Substitutions in an antibody Fv against a Bacillota HTH psq-type domain-containing protein

Target, an HTH psq-type domain-containing protein from Bacillota (possibly one domain of it): MTKRERRTCTPEFKKQMVQLYQNGKTKRAIIDEYDLTPSSLYRWINQDEVLLKKKTIVLLKNMSF

Starting Fv, with heavy (HC) and light (LC) chains each numbered sequentially: VH: QVQLVQSGAEVKKPGASVKVSCKASGYTYDYTSTNWVRQAPGQGLEWMGWISSKLGAANYAQKVQGRVTMTADTSTSTAYMDLRSLRSDDTAVYYCARKDPRYREIPLSVWGQGTTVTVSS VL: DIVMTQTPLSLSVTPGQPASISCKSSQSLEDGDGVLNLYWYLQKPGQPPQLLIYKASNRFSGVPDRFSGSGSGTDFTLKISRVEAEDVGIYYCMQNFDEPLTFGQGTKVEIK

All structures and binding changes described here were computed, not measured.

1. HC T32N + HC A58D changed a threonine resting on target Asp35 and an alanine that lay against target Arg7 and paired backbones with Thr8 and Cys9. The result was weaker predicted binding, so the starting design remained the baseline. The pose shifted and HC Asn32 only grazed Asp35, a possible cause, while HC Asp58 kept similar contacts.

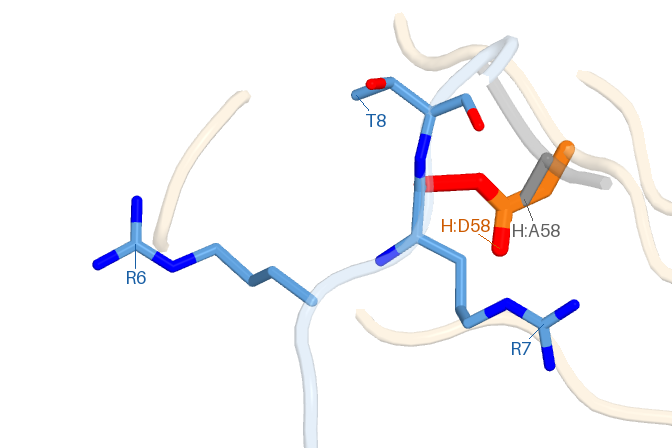
HC A58D beside target Arg6, Arg7 and Thr8, with the old side chain gray, the new one orange and target residues blue. Dashes in these pictures mark polar contacts in a single prediction; a bond that most other predictions lack is treated as absent in the text.

2. LC D31E + LC L101I replaced an aspartate that salt-bridged target Arg28 and touched Pro38 and Tyr42, and a leucine grazing target Thr37. The variant was predicted to associate less readily than the baseline. It could not be placed reliably, so contacts offered no explanation.

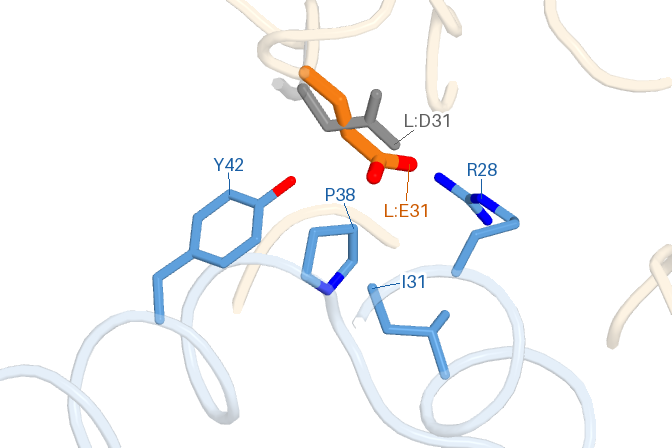
LC D31E, overlaid on the baseline pose, with target Arg28, Ile31, Pro38 and Tyr42.

3. HC N59Q + LC N96L altered two asparagines, the first against target Cys9 and the second skimming Thr37 and Pro38. The modelled grip loosened. Neither replacement made firm contact, and although LC Glu99 gained hydrogen bonds, HC Ala57 and Ala58 lost contacts with target Phe13 and Cys9. The longer glutamine may have unsettled CDR-H2.

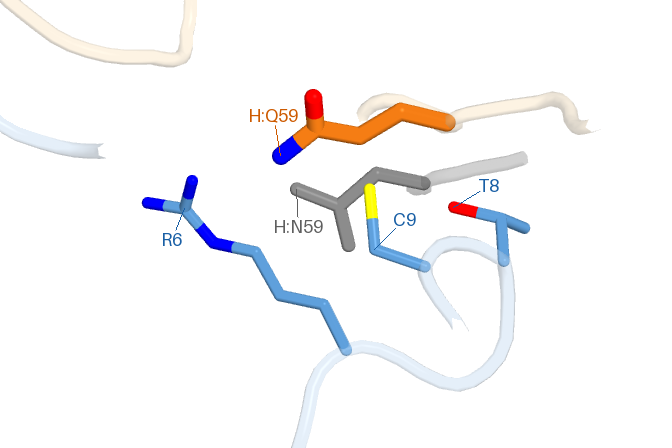
HC N59Q with target Arg6, Thr8 and Cys9.

4. HC T32Y + LC D33Y replaced the threonine on target Asp35 and an aspartate salt-bridged to target Arg28. Relative to the baseline, this reduced predicted binding. In a shifted pose, HC Tyr32 left Asp35, while LC Tyr33 lay along target Thr26, Lys27 and Arg28. New contacts apparently did not repay those lost, including the charge pair.

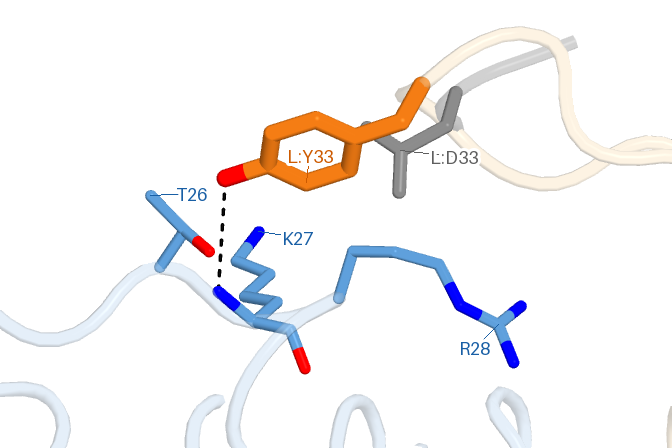
LC D33Y with target Thr26, Lys27 and Arg28.

5. HC S33Y + LC N37D changed a serine whose backbone hydrogen-bonded to target Asp35 and an asparagine brushing target Pro38. The prediction was that binding would be compromised. No dependable pose emerged, so crowding by the tyrosine was only a guess.

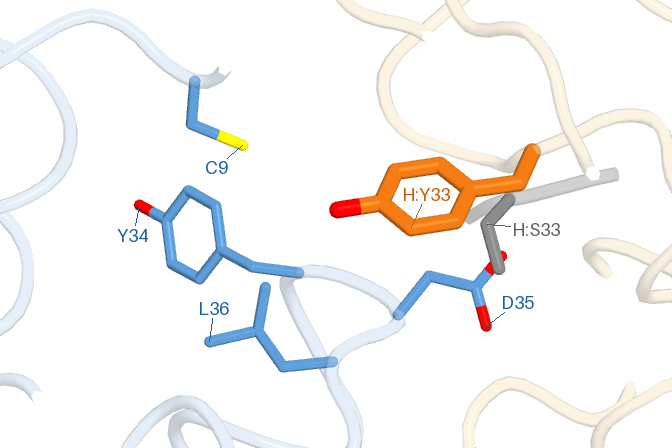
HC S33Y with target Cys9, Tyr34, Asp35 and Leu36.

6. HC R104H + LC E99S exchanged two marginal contacts, an arginine near target Asp32 and Glu33 and a glutamate near target Thr37 and Ser40. Versus the baseline, the variant was computed to bind worse. Both replacements stayed marginal, and HC Tyr31 came off target Tyr34. Removing a positive charge near target acids may also have mattered.

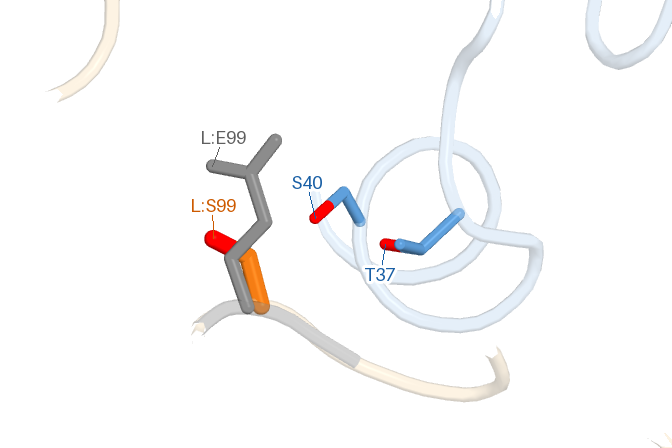
LC E99S with target Thr37 and Ser40.

7. HC K99N + LC N37Y replaced a lysine that salt-bridged target Asp35 and hydrogen-bonded to the target Asp32 backbone, plus the asparagine near Pro38. This produced far weaker predicted binding. There was no reliable pose. Losing the lysine's charge and reach was a plausible cause, though both variants that changed LC Asn37 fared poorly.

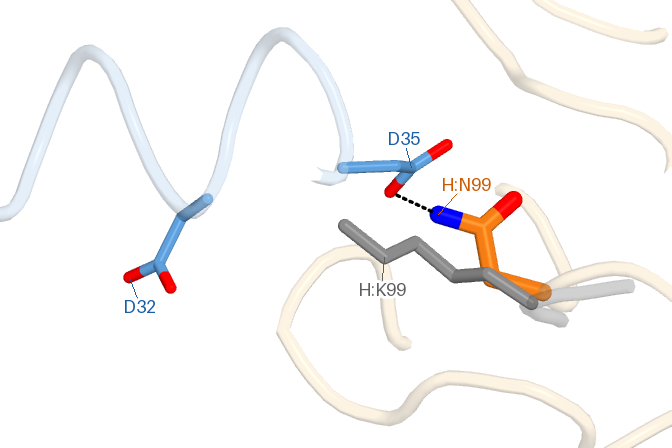
HC K99N with target Asp32 and Asp35.

8. HC A58T + LC V35I enlarged the alanine beside target Arg7, Thr8 and Cys9 and a valine grazing target Arg28. The variant was predicted to associate more readily and became the baseline. HC Thr58 traded the alanine's contacts for a hydrogen bond from its backbone to target Thr10. LC Ile35 stayed peripheral, but LC Asp33 settled against Arg28. Either adjustment could have helped.

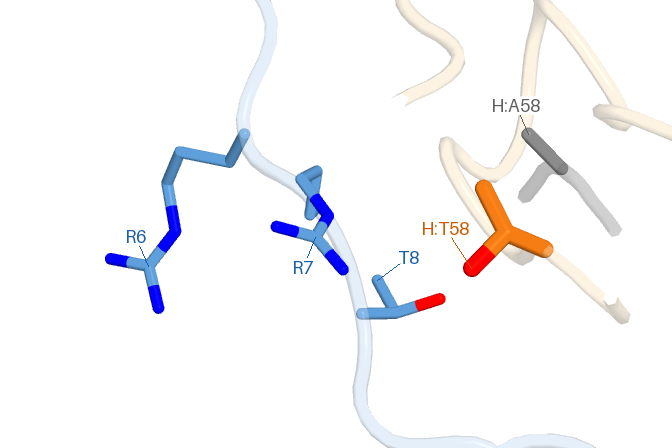
HC A58T with target Arg6, Arg7 and Thr8.

9. HC L55W + LC D98Q changed a leucine against target Phe13 and Tyr34 and an aspartate that hydrogen-bonded to target Ser39 and salt-bridged Arg43. The modelled grip stayed about as it was, and the baseline was kept. HC Trp55 additionally reached target Gln16 and Met17, while LC Gln98 lost both polar links. Broader packing may have offset that loss.

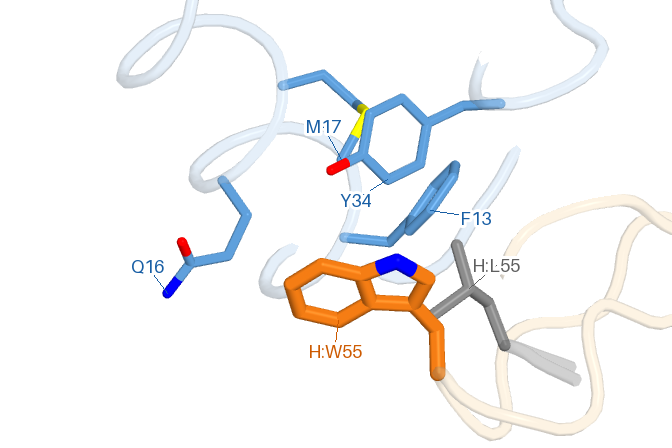
HC L55W with target Phe13, Gln16, Met17 and Tyr34.

10. LC G32A + LC I35P replaced a glycine whose backbone hydrogen-bonded to target Tyr42 and the isoleucine near target Arg28. This greatly reduced predicted binding. Both new side chains met those partners, but the pose shifted, the backbone bond vanished and HC Trp50 left target Phe13. Removing glycine and adding proline both restrict a backbone, which may have distorted CDR-L1.

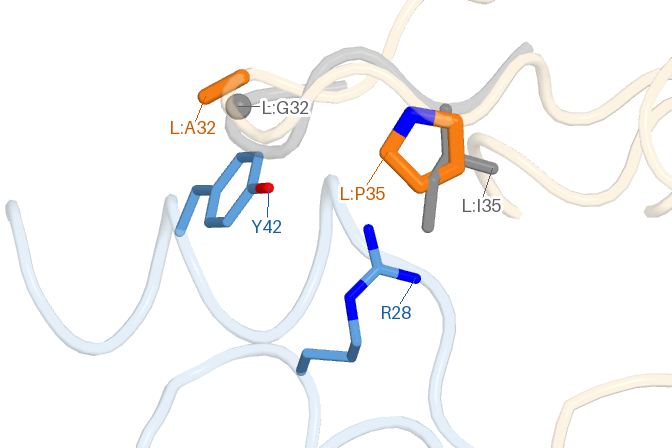
LC G32A + LC I35P with target Arg28 and Tyr42, the baseline overlaid on the variant's pose.

11. HC P107S + LC G32E changed a proline with no steady target contact and the same glycine at target Tyr42. The prediction was that binding would improve, and both substitutions were carried forward. HC Ser107 hydrogen-bonded to target Asp35. LC Glu32 kept the backbone bond, leaned on Tyr42 and salt-bridged target Lys27. Each supplied a partner for a charged residue, so either could have contributed.

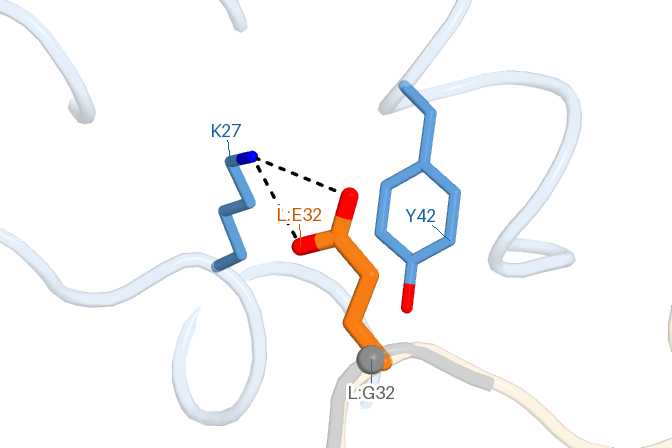
LC G32E with target Lys27 and Tyr42.

12. HC W50I + HC T58N replaced a tryptophan covering target Cys9 and Phe13 and a threonine by then only skimming target Thr8 to Thr10. Versus the baseline, the variant was computed to bind worse. HC Asn58 paired backbones with Cys9, but HC Ile50 reached neither former partner, suggesting that the large ring mattered.

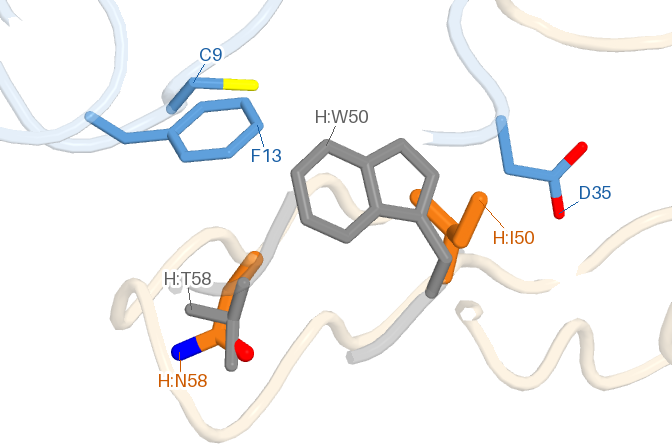
HC W50I + HC T58N with target Cys9, Phe13 and Asp35.

13. HC E105T + LC E99D changed two glutamates, the first grazing target Asp32 and the second resting on target Thr37. The pair produced tighter predicted binding and entered the baseline. The shorter LC Asp99 hydrogen-bonded to Thr37 through both backbone and side chain. HC Thr105 remained marginal, but removing an acid near Asp32 may have eased repulsion.

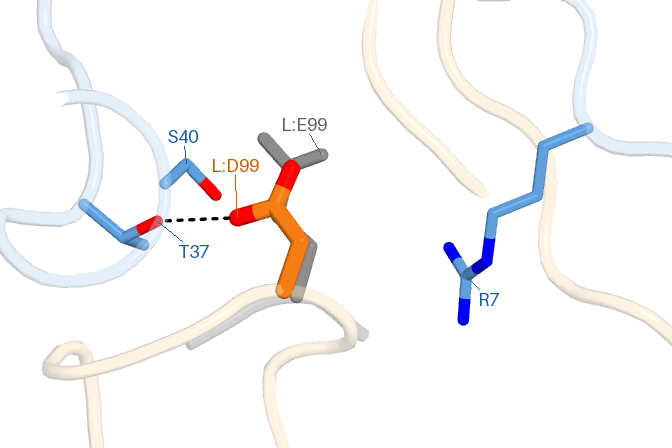
LC E99D with target Arg7, Thr37 and Ser40.

14. LC E32S + LC F97L replaced the glutamate engaging target Lys27 and Tyr42 and a phenylalanine lying over target Pro38 and Ser39. The variant was predicted to associate less readily. LC Ser32 added a hydrogen bond to Tyr42 but lacked the salt bridge, and LC Leu97 kept the backbone bond to Ser39 without packing there. Either loss could have been responsible.

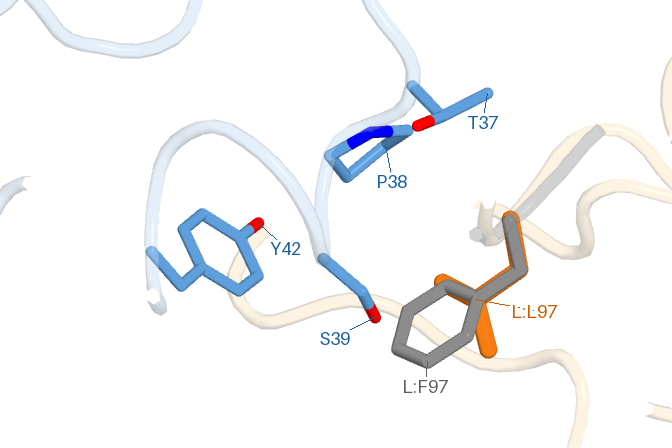
LC F97L with target Thr37, Pro38, Ser39 and Tyr42.

15. HC W50L + LC E32Y altered the tryptophan on target Phe13 and the glutamate at target Lys27 and Tyr42. The modelled grip loosened sharply. HC Leu50 lost Phe13, and LC Tyr32 held Tyr42 but not Lys27. Together with variants 12 and 14, this suggested that the ring and the charge were useful, though neither was tested alone.

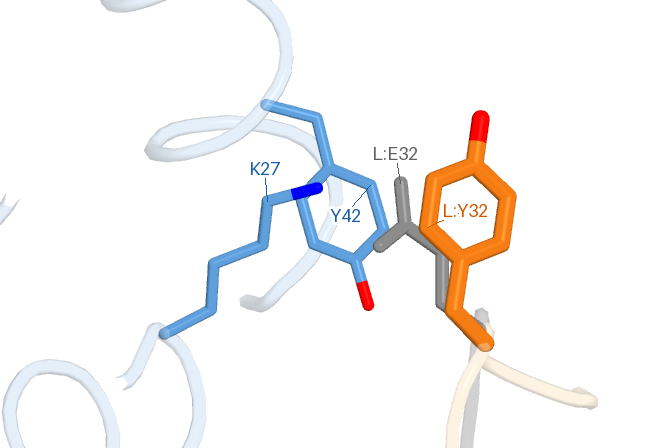
LC E32Y with target Lys27 and Tyr42.

16. HC Y31H + LC P100L replaced a tyrosine against target Tyr34 and a proline without steady target contact. Predicted binding fell far below the baseline. The substituted positions' own contacts were unchanged and did not explain this. Elsewhere, HC contacts with target Phe13 and Asp35 were lost, perhaps through altered loop shape.

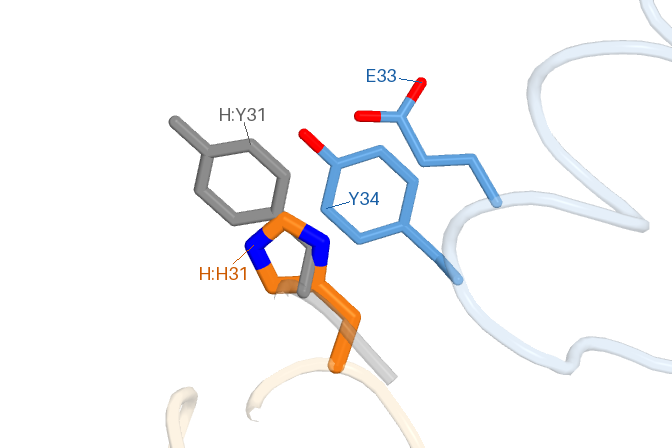
HC Y31H with target Glu33 and Tyr34.

17. LC D31W + LC D99S changed two aspartates, one salt-bridged to target Arg28 and the other hydrogen-bonded to target Thr37. The prediction was that binding would be severely compromised. LC Trp31 lay against target Ile31, Pro38 and Tyr42 without the salt bridge, LC Ser99 only brushed Thr37, and LC Glu32 came off Tyr42. Bulk apparently could not replace these polar links.

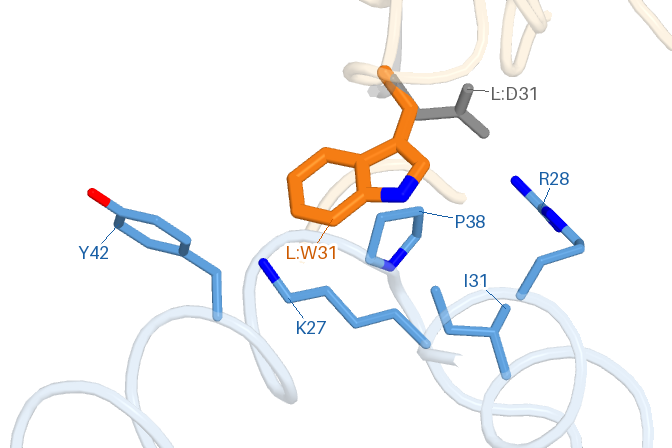
LC D31W with target Lys27, Arg28, Ile31, Pro38 and Tyr42, the baseline overlaid on the variant's pose.

The best design was variant 13, carrying HC A58T + E105T + P107S and LC G32E + V35I + E99D. It was predicted to bind far better than the starting design, with moderate confidence in its modelled interface.

Final sequence: VH: QVQLVQSGAEVKKPGASVKVSCKASGYTYDYTSTNWVRQAPGQGLEWMGWISSKLGATNYAQKVQGRVTMTADTSTSTAYMDLRSLRSDDTAVYYCARKDPRYRTISLSVWGQGTTVTVSS VL: DIVMTQTPLSLSVTPGQPASISCKSSQSLEDEDGILNLYWYLQKPGQPPQLLIYKASNRFSGVPDRFSGSGSGTDFTLKISRVEAEDVGIYYCMQNFDDPLTFGQGTKVEIK

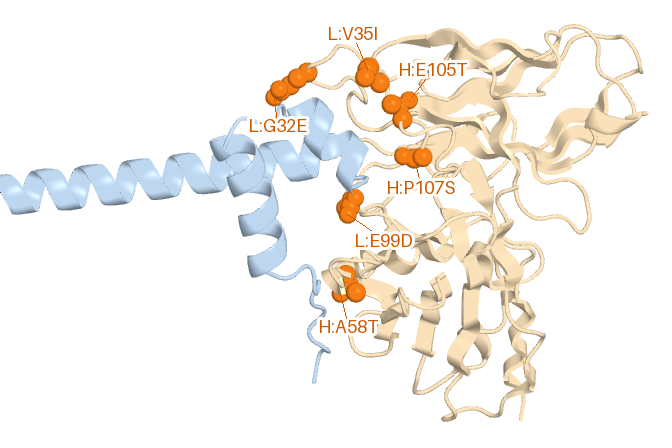
The final complex, with the target pale blue, the binder pale orange and side chains that differ from the start as orange spheres.

The predictions favored an acidic CDR-L1, with LC Asp31 and Asp33 facing target Arg28 and LC Glu32 facing Lys27. Around target Asp35 they favored a positive charge and small hydrogen-bond donors, supplied by HC Lys99, Ser33 and Ser107. Aromatic and hydrophobic side chains suited the nonpolar patches: HC Tyr31, Trp50 and Leu55 over target Phe13 and Tyr34, and LC Phe97 over target Pro38. Short polar residues completed the interface, with LC Asp99 at target Thr37, LC Asp98 at Arg43 and HC Thr58 at Thr8.

Because substitutions came in pairs, each positional preference remained an inference. The predictions went against variants that removed the CDR-L1 acids or HC Lys99, shrank HC Trp50, put tyrosine at HC 32 or 33, introduced proline at LC 35 or removed it at LC 100. Extra packing never brought a predicted gain when a salt bridge was given up with it.